# Fitting a helical minibinder to the chaperone IbpA

The surface this binder covered lay mostly near the N-terminus of Bacillus IbpA, an HSP20 family chaperone: a loop followed by helical segments rich in leucines and aromatic side chains. The binder, 86 residues long, laid two helices against it.

Target sequence: MVHGKKEQLLKVDDIERWLENYFLDPLTSYLDEAAFRIDLFETAEEYIIEALLPAYRLQDIEIILETNNISIRVSKGSSEHNRKQRNIPFPFPVIEHEVTAAFHDEVLEVFIAKNKLCAGIIRKVLIVQ

Starting binder: SKTVEERKLEALEVAYGISETNLDTLMSILRPMIAEFNKSDSDEEREAILEKMDSAIEVYKALNDELLKAFEKTLEKIEEEDRRAQ

Co-folded model of the target and the binder:
Amino acid sequence: MVHGKKEQLLKVDDIERWLENYFLDPLTSYLDEAAFRIDLFETAEEYIIEALLPAYRLQDIEIILETNNISIRVSKGSSEHNRKQRNIPFPFPVIEHEVTAAFHDEVLEVFIAKNKLCAGIIRKVLIVQ
Amino acid sequence: SKTVEERKLEALEVAYGISETNLDTLMSILRPMIAEFNKSDSDEEREAILEKMDSAIEVYKALNDELLKAFEKTLEKIEEEDRRAQ
């Protein structure tokens, strides 16, 4: 049901975003199954992304930090179905936050500091082991 | 031959593409209605436009519900065929 007040304007972007949630959200859970499992956590000091990446090596993993998004890309070889990607959107400019990453025991952890900021540039995140 | 995972991904890509197309089509219907609503000074005209928008939205929600049901049946069929091949 569309909620418009008689003297207010309707915003196309707000309506489209609301409908995207209805149309695409049920299918998005299956995309998680087709790519790789990600869990999101929040602590007092950090946001934490955990990605389960069995049978991948450190050199197979790439993390790209953009203005409101973190992309995790994994690949083995040149085949397109061996290339997988998850995009994690944030409602704030995550690019201005300090982001670190570690990969161990087949789990990738990406740490986004809440209170430690930096000059925000699009960048690849260094992954330590 | 294709794995179960590859067949599921193909089915998902098809369903997602159809859902995106349905959303795009609905938005192409809604945008001129939104513009008409925003230009109108008439309470009666604004209410009639909202009712038309709601009707269009409900039609496309029903189409998308049927798409999701069909996709889920396809997944069940893929899993069933895999079990029989085991």

Every structure and binding outcome here was computed, not measured. Each mutant was built on, and compared with, the best design so far, called the template.

## 1. L12A and K61M

Adding L12A and K61M was predicted to tighten binding greatly, and this mutant became the template. In the first helix, the smaller A12 let go of target L27 but kept Y30 and L31. In the second, M61 kept target Y22 and reached W18, aromatic neighbors that plausibly suited an uncharged side chain. Binder E13 also gained hydrogen bonds to target N87. Neither edit was tested alone.

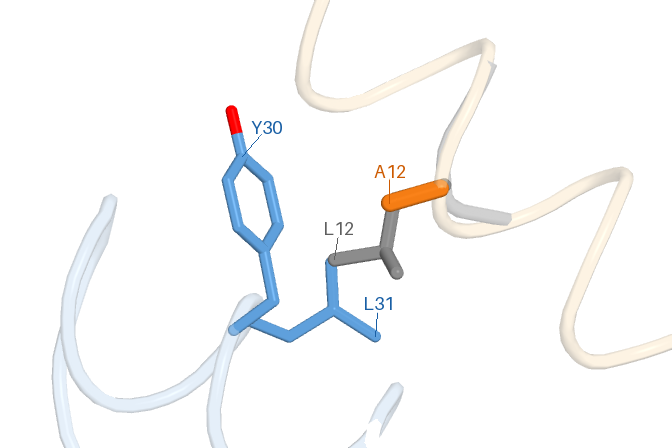
L12A beside target Y30 and L31, with the old binder laid onto the new pose, the old side chain gray, the new one orange and target residues blue. In every panel, a dashed line is a polar contact in that particular model; the text counts only contacts that most of the models share.

## 2. L23Y and M27K

Following L23Y and M27K, the binder was expected to hold about as tightly as the template, which stayed. Y23 covered the same target residues as the leucine: L19, E20, F23 and L24. K27 lay against target E16 as methionine had, without forming a salt bridge.

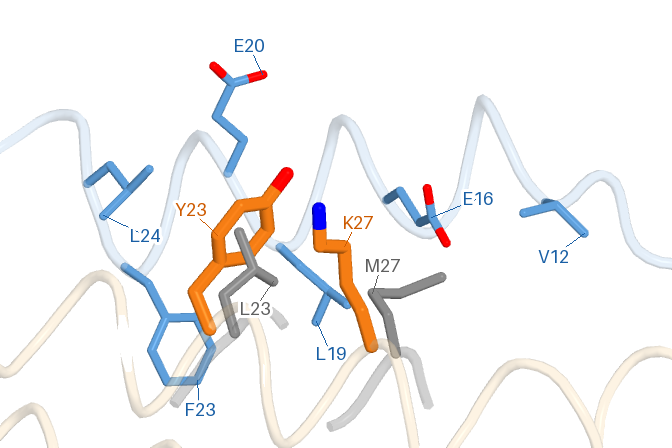
L23Y and M27K with target E16, L19, E20, F23 and L24.

## 3. E13L and F37T

Engineered into the template, E13L and F37T loosened predicted binding and were dropped. L13 touched target L31, R86 and N87, but its hydrocarbon side chain could not replace the glutamate's hydrogen bonds to N87. T37 still met target L10, though with less surface to offer than phenylalanine. Either change could have been costly.

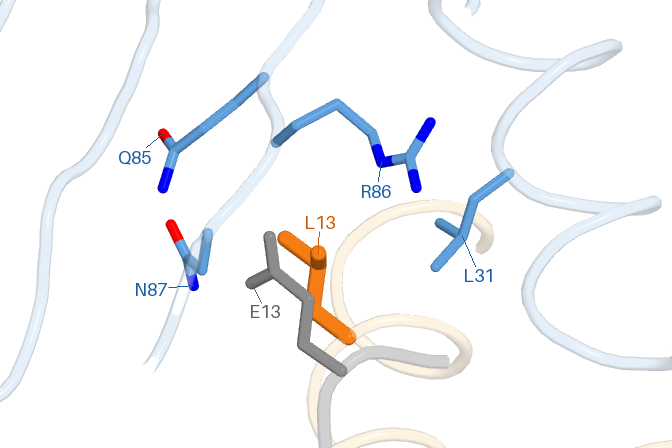
E13L with target L31, Q85, R86 and N87.

## 4. E5Q and E20D

The E5Q and E20D mutant looked like a wash in the model and was set aside. Q5 only grazed target H81, where the glutamate had made a hydrogen bond, so that bond seemed dispensable. Binder position 20 skimmed target L24 with either acid.

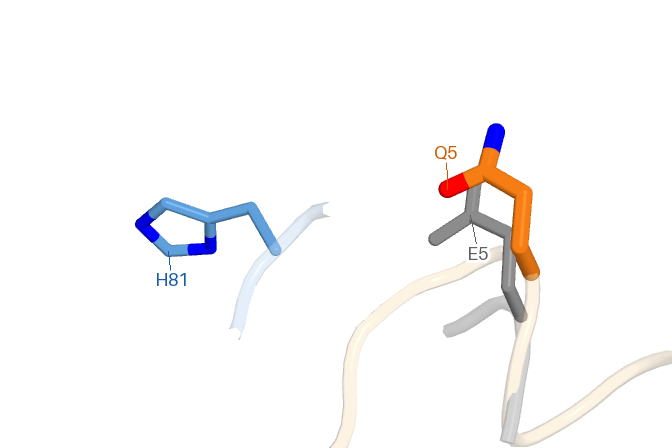
E5Q beside target H81.

## 5. A12L, L23F and M33Q

Adding A12L, L23F and M33Q was predicted to weaken binding sharply, so the template stood. L12 regained target L27 but lost Y30, while binder F23 traded target L24 for E16. Position 33 had no lasting contact either way. Binder L9 also left target A35, and E13 lost its bond to the target N87 backbone, perhaps because added bulk displaced the helix.

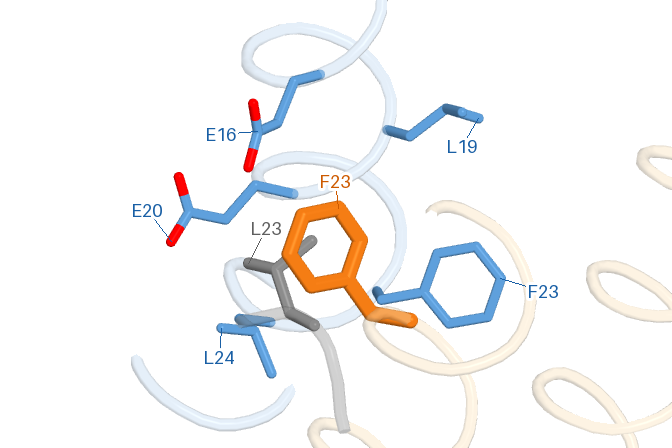
L23F among target E16, L19, E20, F23 and L24.

## 6. M61K, N64W and D65L

Following M61K, N64W and D65L, computed binding was far weaker, and the mutant was discarded. K61 lost target W18, and L65 could not make the aspartate's hydrogen bond to target Y22. The large W64 spread across target Y22, F23 and P26, while binder L68 lost P26. Extra aromatic contact apparently failed to offset these losses.

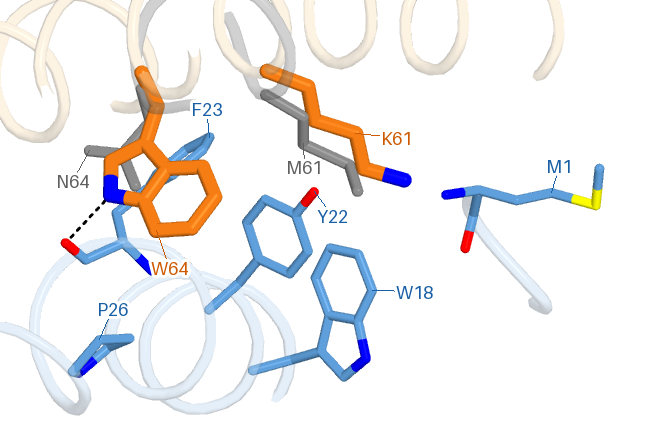
N64W and M61K with target W18, Y22, F23 and P26.

## 7. N22K, M27F and R46F

Together, N22K, M27F and R46F preserved predicted binding, leaving the template unchanged. Position 22 still just brushed target F23, and F27 added target L19 to its E16 contact. F46 rested against target K5 and K6 but gave up the arginine's hydrogen bonds to the loop backbone. New backbone bonds from binder F37, N38 and S40 to target K6 may have compensated.

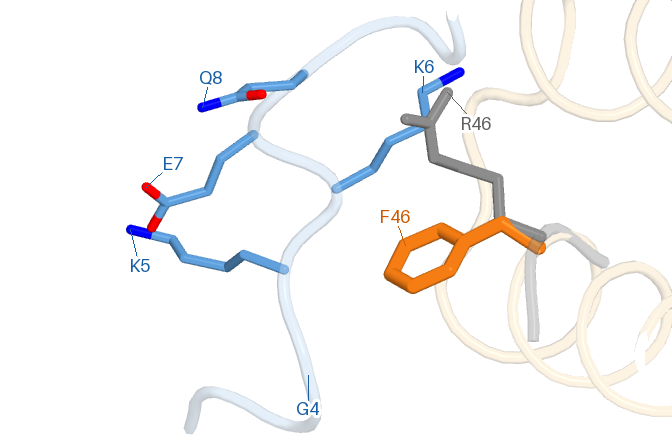
R46F along the target loop from G4 to Q8.

## 8. N38W

The modelled N38W mutant came out about even and was not kept. W38 retained a hydrogen bond to the backbone of target L10 and moved its packing from target L9 to L10. Binder R46 lost its bonds to target K6 and Q8, at no evident net cost.

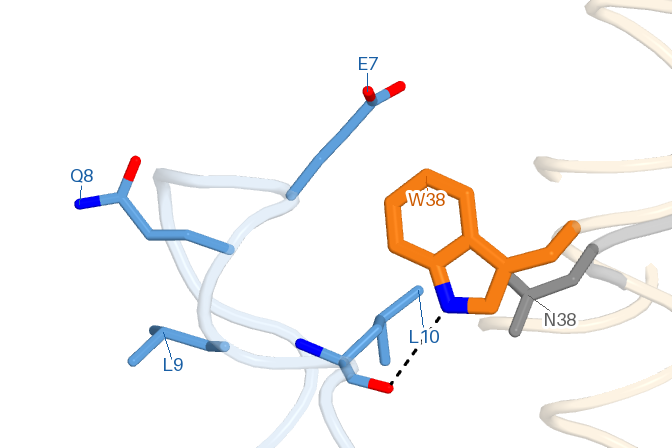
N38W beside target E7, Q8, L9 and L10.

## 9. E58D

Adding E58D made no real difference to predicted binding, and the template stayed. Neither acid kept contact with the target, and shortening this second-helix side chain left its charge intact.

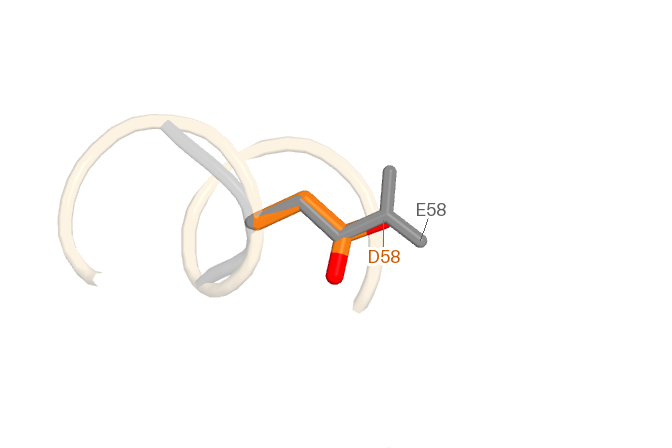
E58D, with no target residue close enough to be drawn.

## 10. A12V, N38F and M61Y

Following A12V, N38F and M61Y, the binder was predicted to fare far worse and was dropped. The edits added bulk where the template met target Y30 and L31, L9 and L10, and W18 and Y22, respectively. Crowding was possible, but the mutant could not be placed reliably, so its contacts offered no explanation.

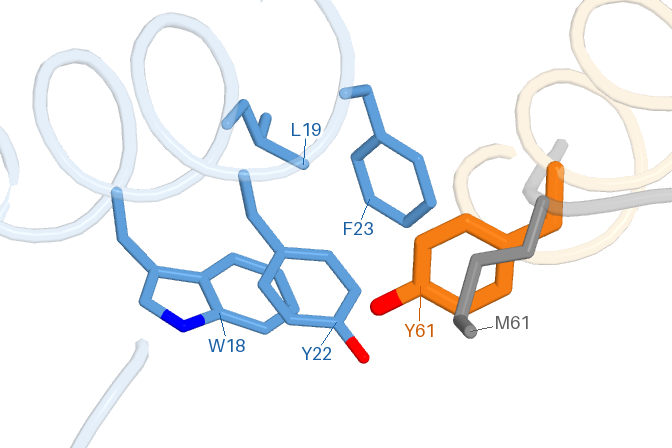
M61Y near target W18, L19, Y22 and F23, in an uncertain pose.

## 11. E20K

Engineered into the template, E20K left computed binding about the same and was set aside. The long lysine settled against target L24, which the glutamate had only skimmed, but its positive charge found no partner.

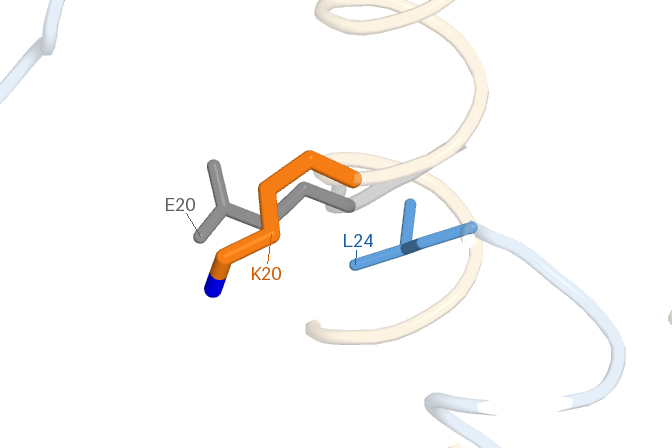
E20K beside target L24.

## 12. E6M, E13P and I34Y

The E6M, E13P and I34Y mutant looked like a large step backward in the prediction and was rejected. With no trustworthy pose, any explanation rested on chemistry. Methionine could not keep binder E6's salt bridge to target R83. Proline removed the side chain that bonded to target N87 and risked kinking the helix. Tyrosine may have been too large for isoleucine's place among target L10, V12 and I15.

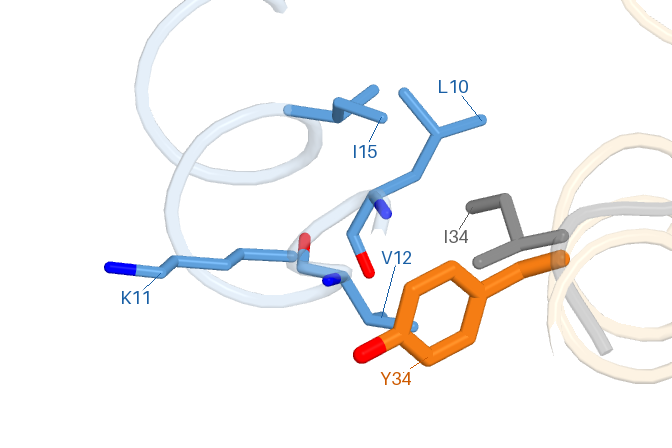
I34Y near target L10, V12 and I15, with the mutant laid onto the template's pose.

## 13. A12V and E20K

Adding A12V and E20K was predicted to weaken binding, and the template stood. E20K alone had been neutral, which pointed to the valine. V12 still touched target Y30 and L31, but binder L9 lost target A35 and E13 lost the target N87 backbone, just as in the A12L mutant. A branched side chain probably kept this end of the helix from seating closely.

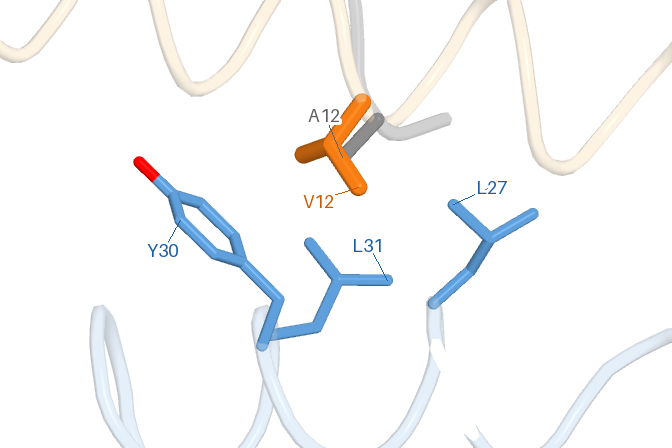
A12V with target L27, Y30 and L31.

## 14. S19N, D54N and N64Q

Following S19N, D54N and N64Q, expected binding fell steeply, and the mutant was discarded. Locally, each edit gained something. N19 kept the hydrogen bond to the target F23 backbone and reached L27, N54 bonded to the target V2 backbone, and Q64 bonded to the backbone of target Y22 and F23. Binder E13 did lose part of its hold on target N87, but the contacts did not fully explain so large a drop.

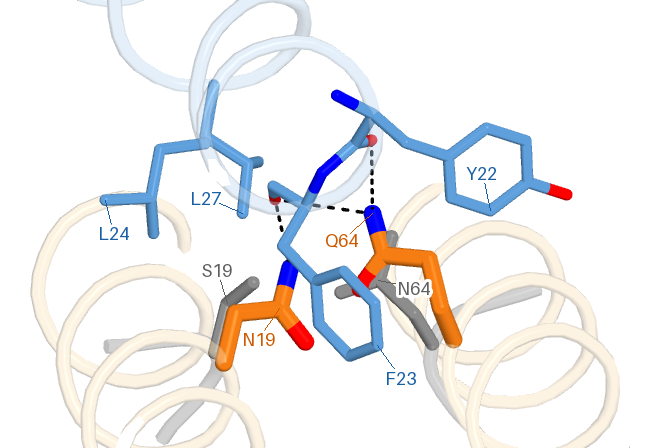
N64Q and S19N with target Y22, F23, L24 and L27.

## 15. R46Y, L68Q and L75A

Together, R46Y, L68Q and L75A loosened modelled binding and were not kept. Y46 leaned on target K5 without the arginine's hydrogen bonds. Polar Q68 lost target L27 and only grazed P26, while A75 fell short of target Y30. Since earlier mutants had tolerated losing R46's bonds, the missing leucine packing seemed the likelier cause.

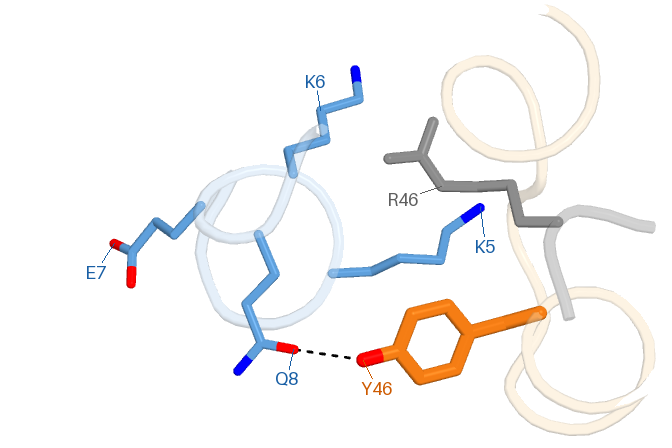
R46Y beside target K5, K6, E7 and Q8.

## 16. Y16W

The Y16W mutant looked like an improvement in the model and became the template. W16 kept target L24 and L27, extended to L31 and hydrogen-bonded to T28. Tryptophan's broader ring probably covered this leucine-rich patch better, while its ring NH suited the threonine. As a lone edit, it could be credited with the gain.

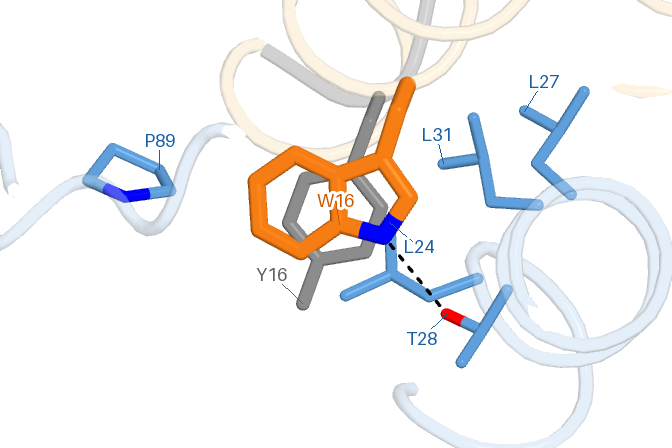
Y16W with target L24, L27, T28, L31 and P89.

## 17. N64Q

Adding N64Q was predicted to leave binding much the same, so the template stayed. The longer Q64 reached target Y22 and bonded to the backbone of target F23, while binder S19 lost its own bond there, perhaps an even trade. This hinted that S19N or D54N lay behind mutant 14's decline, although the template had since changed.

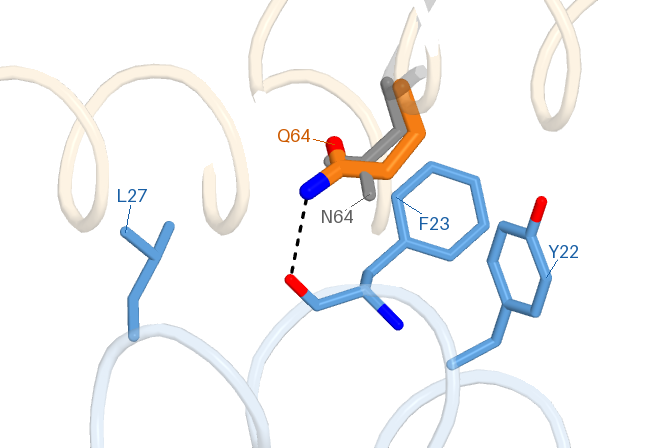
N64Q near target Y22, F23 and L27.

## 18. E20K, E58D and F71E

Following E20K, E58D and F71E, the binder was expected to hold more tightly, and all three edits were kept. Position 20 moved from target L24 to the strand residues L40, I88 and P89, with the lysine hydrogen-bonding to the P89 backbone. Binder D24 picked up target P91, while D58 stayed clear. E71 gave up target Y30 and nearly all contact with L27, and binder L75 also left Y30.

E20K and E58D had each been neutral before Y16W, and F71E was never tried alone. The gain might therefore have come from F71E, or from the lysine finding the strands in this new setting.

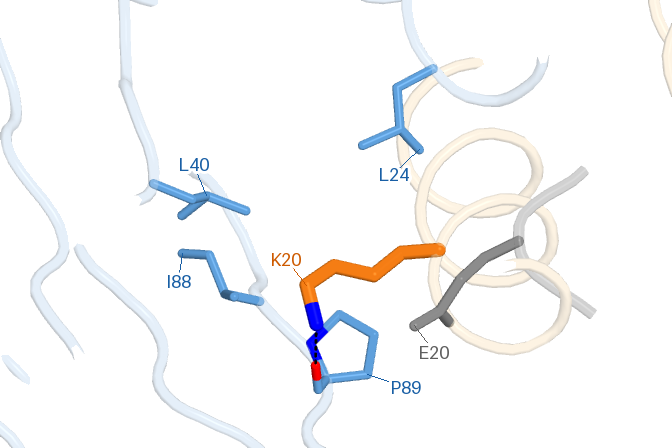
E20K with target L24, L40, I88 and P89.

## What this target wants from a binder

The best design was mutant 18, carrying L12A, Y16W, E20K, E58D, K61M and F71E. It had a confidently modelled interface and was predicted to bind far better than the start.

Final binder: SKTVEERKLEAAEVAWGISKTNLDTLMSILRPMIAEFNKSDSDEEREAILEKMDSAIDVYMALNDELLKAEEKTLEKIEEEDRRAQ

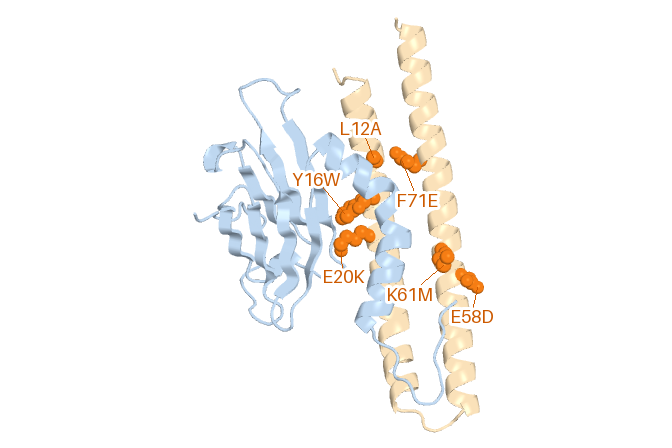
The final complex, with the target pale blue, the binder pale orange and side chains that differ from the start as orange spheres.

On the binder's first helix, the predictions favored a small alanine at 12 against target Y30 and L31, and a broad tryptophan at 16 over target L24, L27, T28 and L31. They also favored glutamate at 13, whose bond to the target N87 backbone went missing in several weaker mutants. Lysine at 20 accompanied a gain only when it reached the target's strands.

Elsewhere, the evidence came from combined edits and was less certain. The favored designs kept hydrophobic L23, I34 and F37 along the target stretch from L10 to L24. On the second helix, they had methionine at 61 and a hydrogen-bonding aspartate at 65 by target Y22, a modest amide at 64 by target F23, and leucine at 68 against target P26 and L27. Binder positions 5, 22, 27 and 58 tolerated the changes tried.

The predictions argued against valine or leucine at 12 and, more tentatively, against leucine or proline at 13 and large aromatics at 34, 61 and 64. They favored bulk where the target had room for it, and gave no reliable reward for extra contacts alone.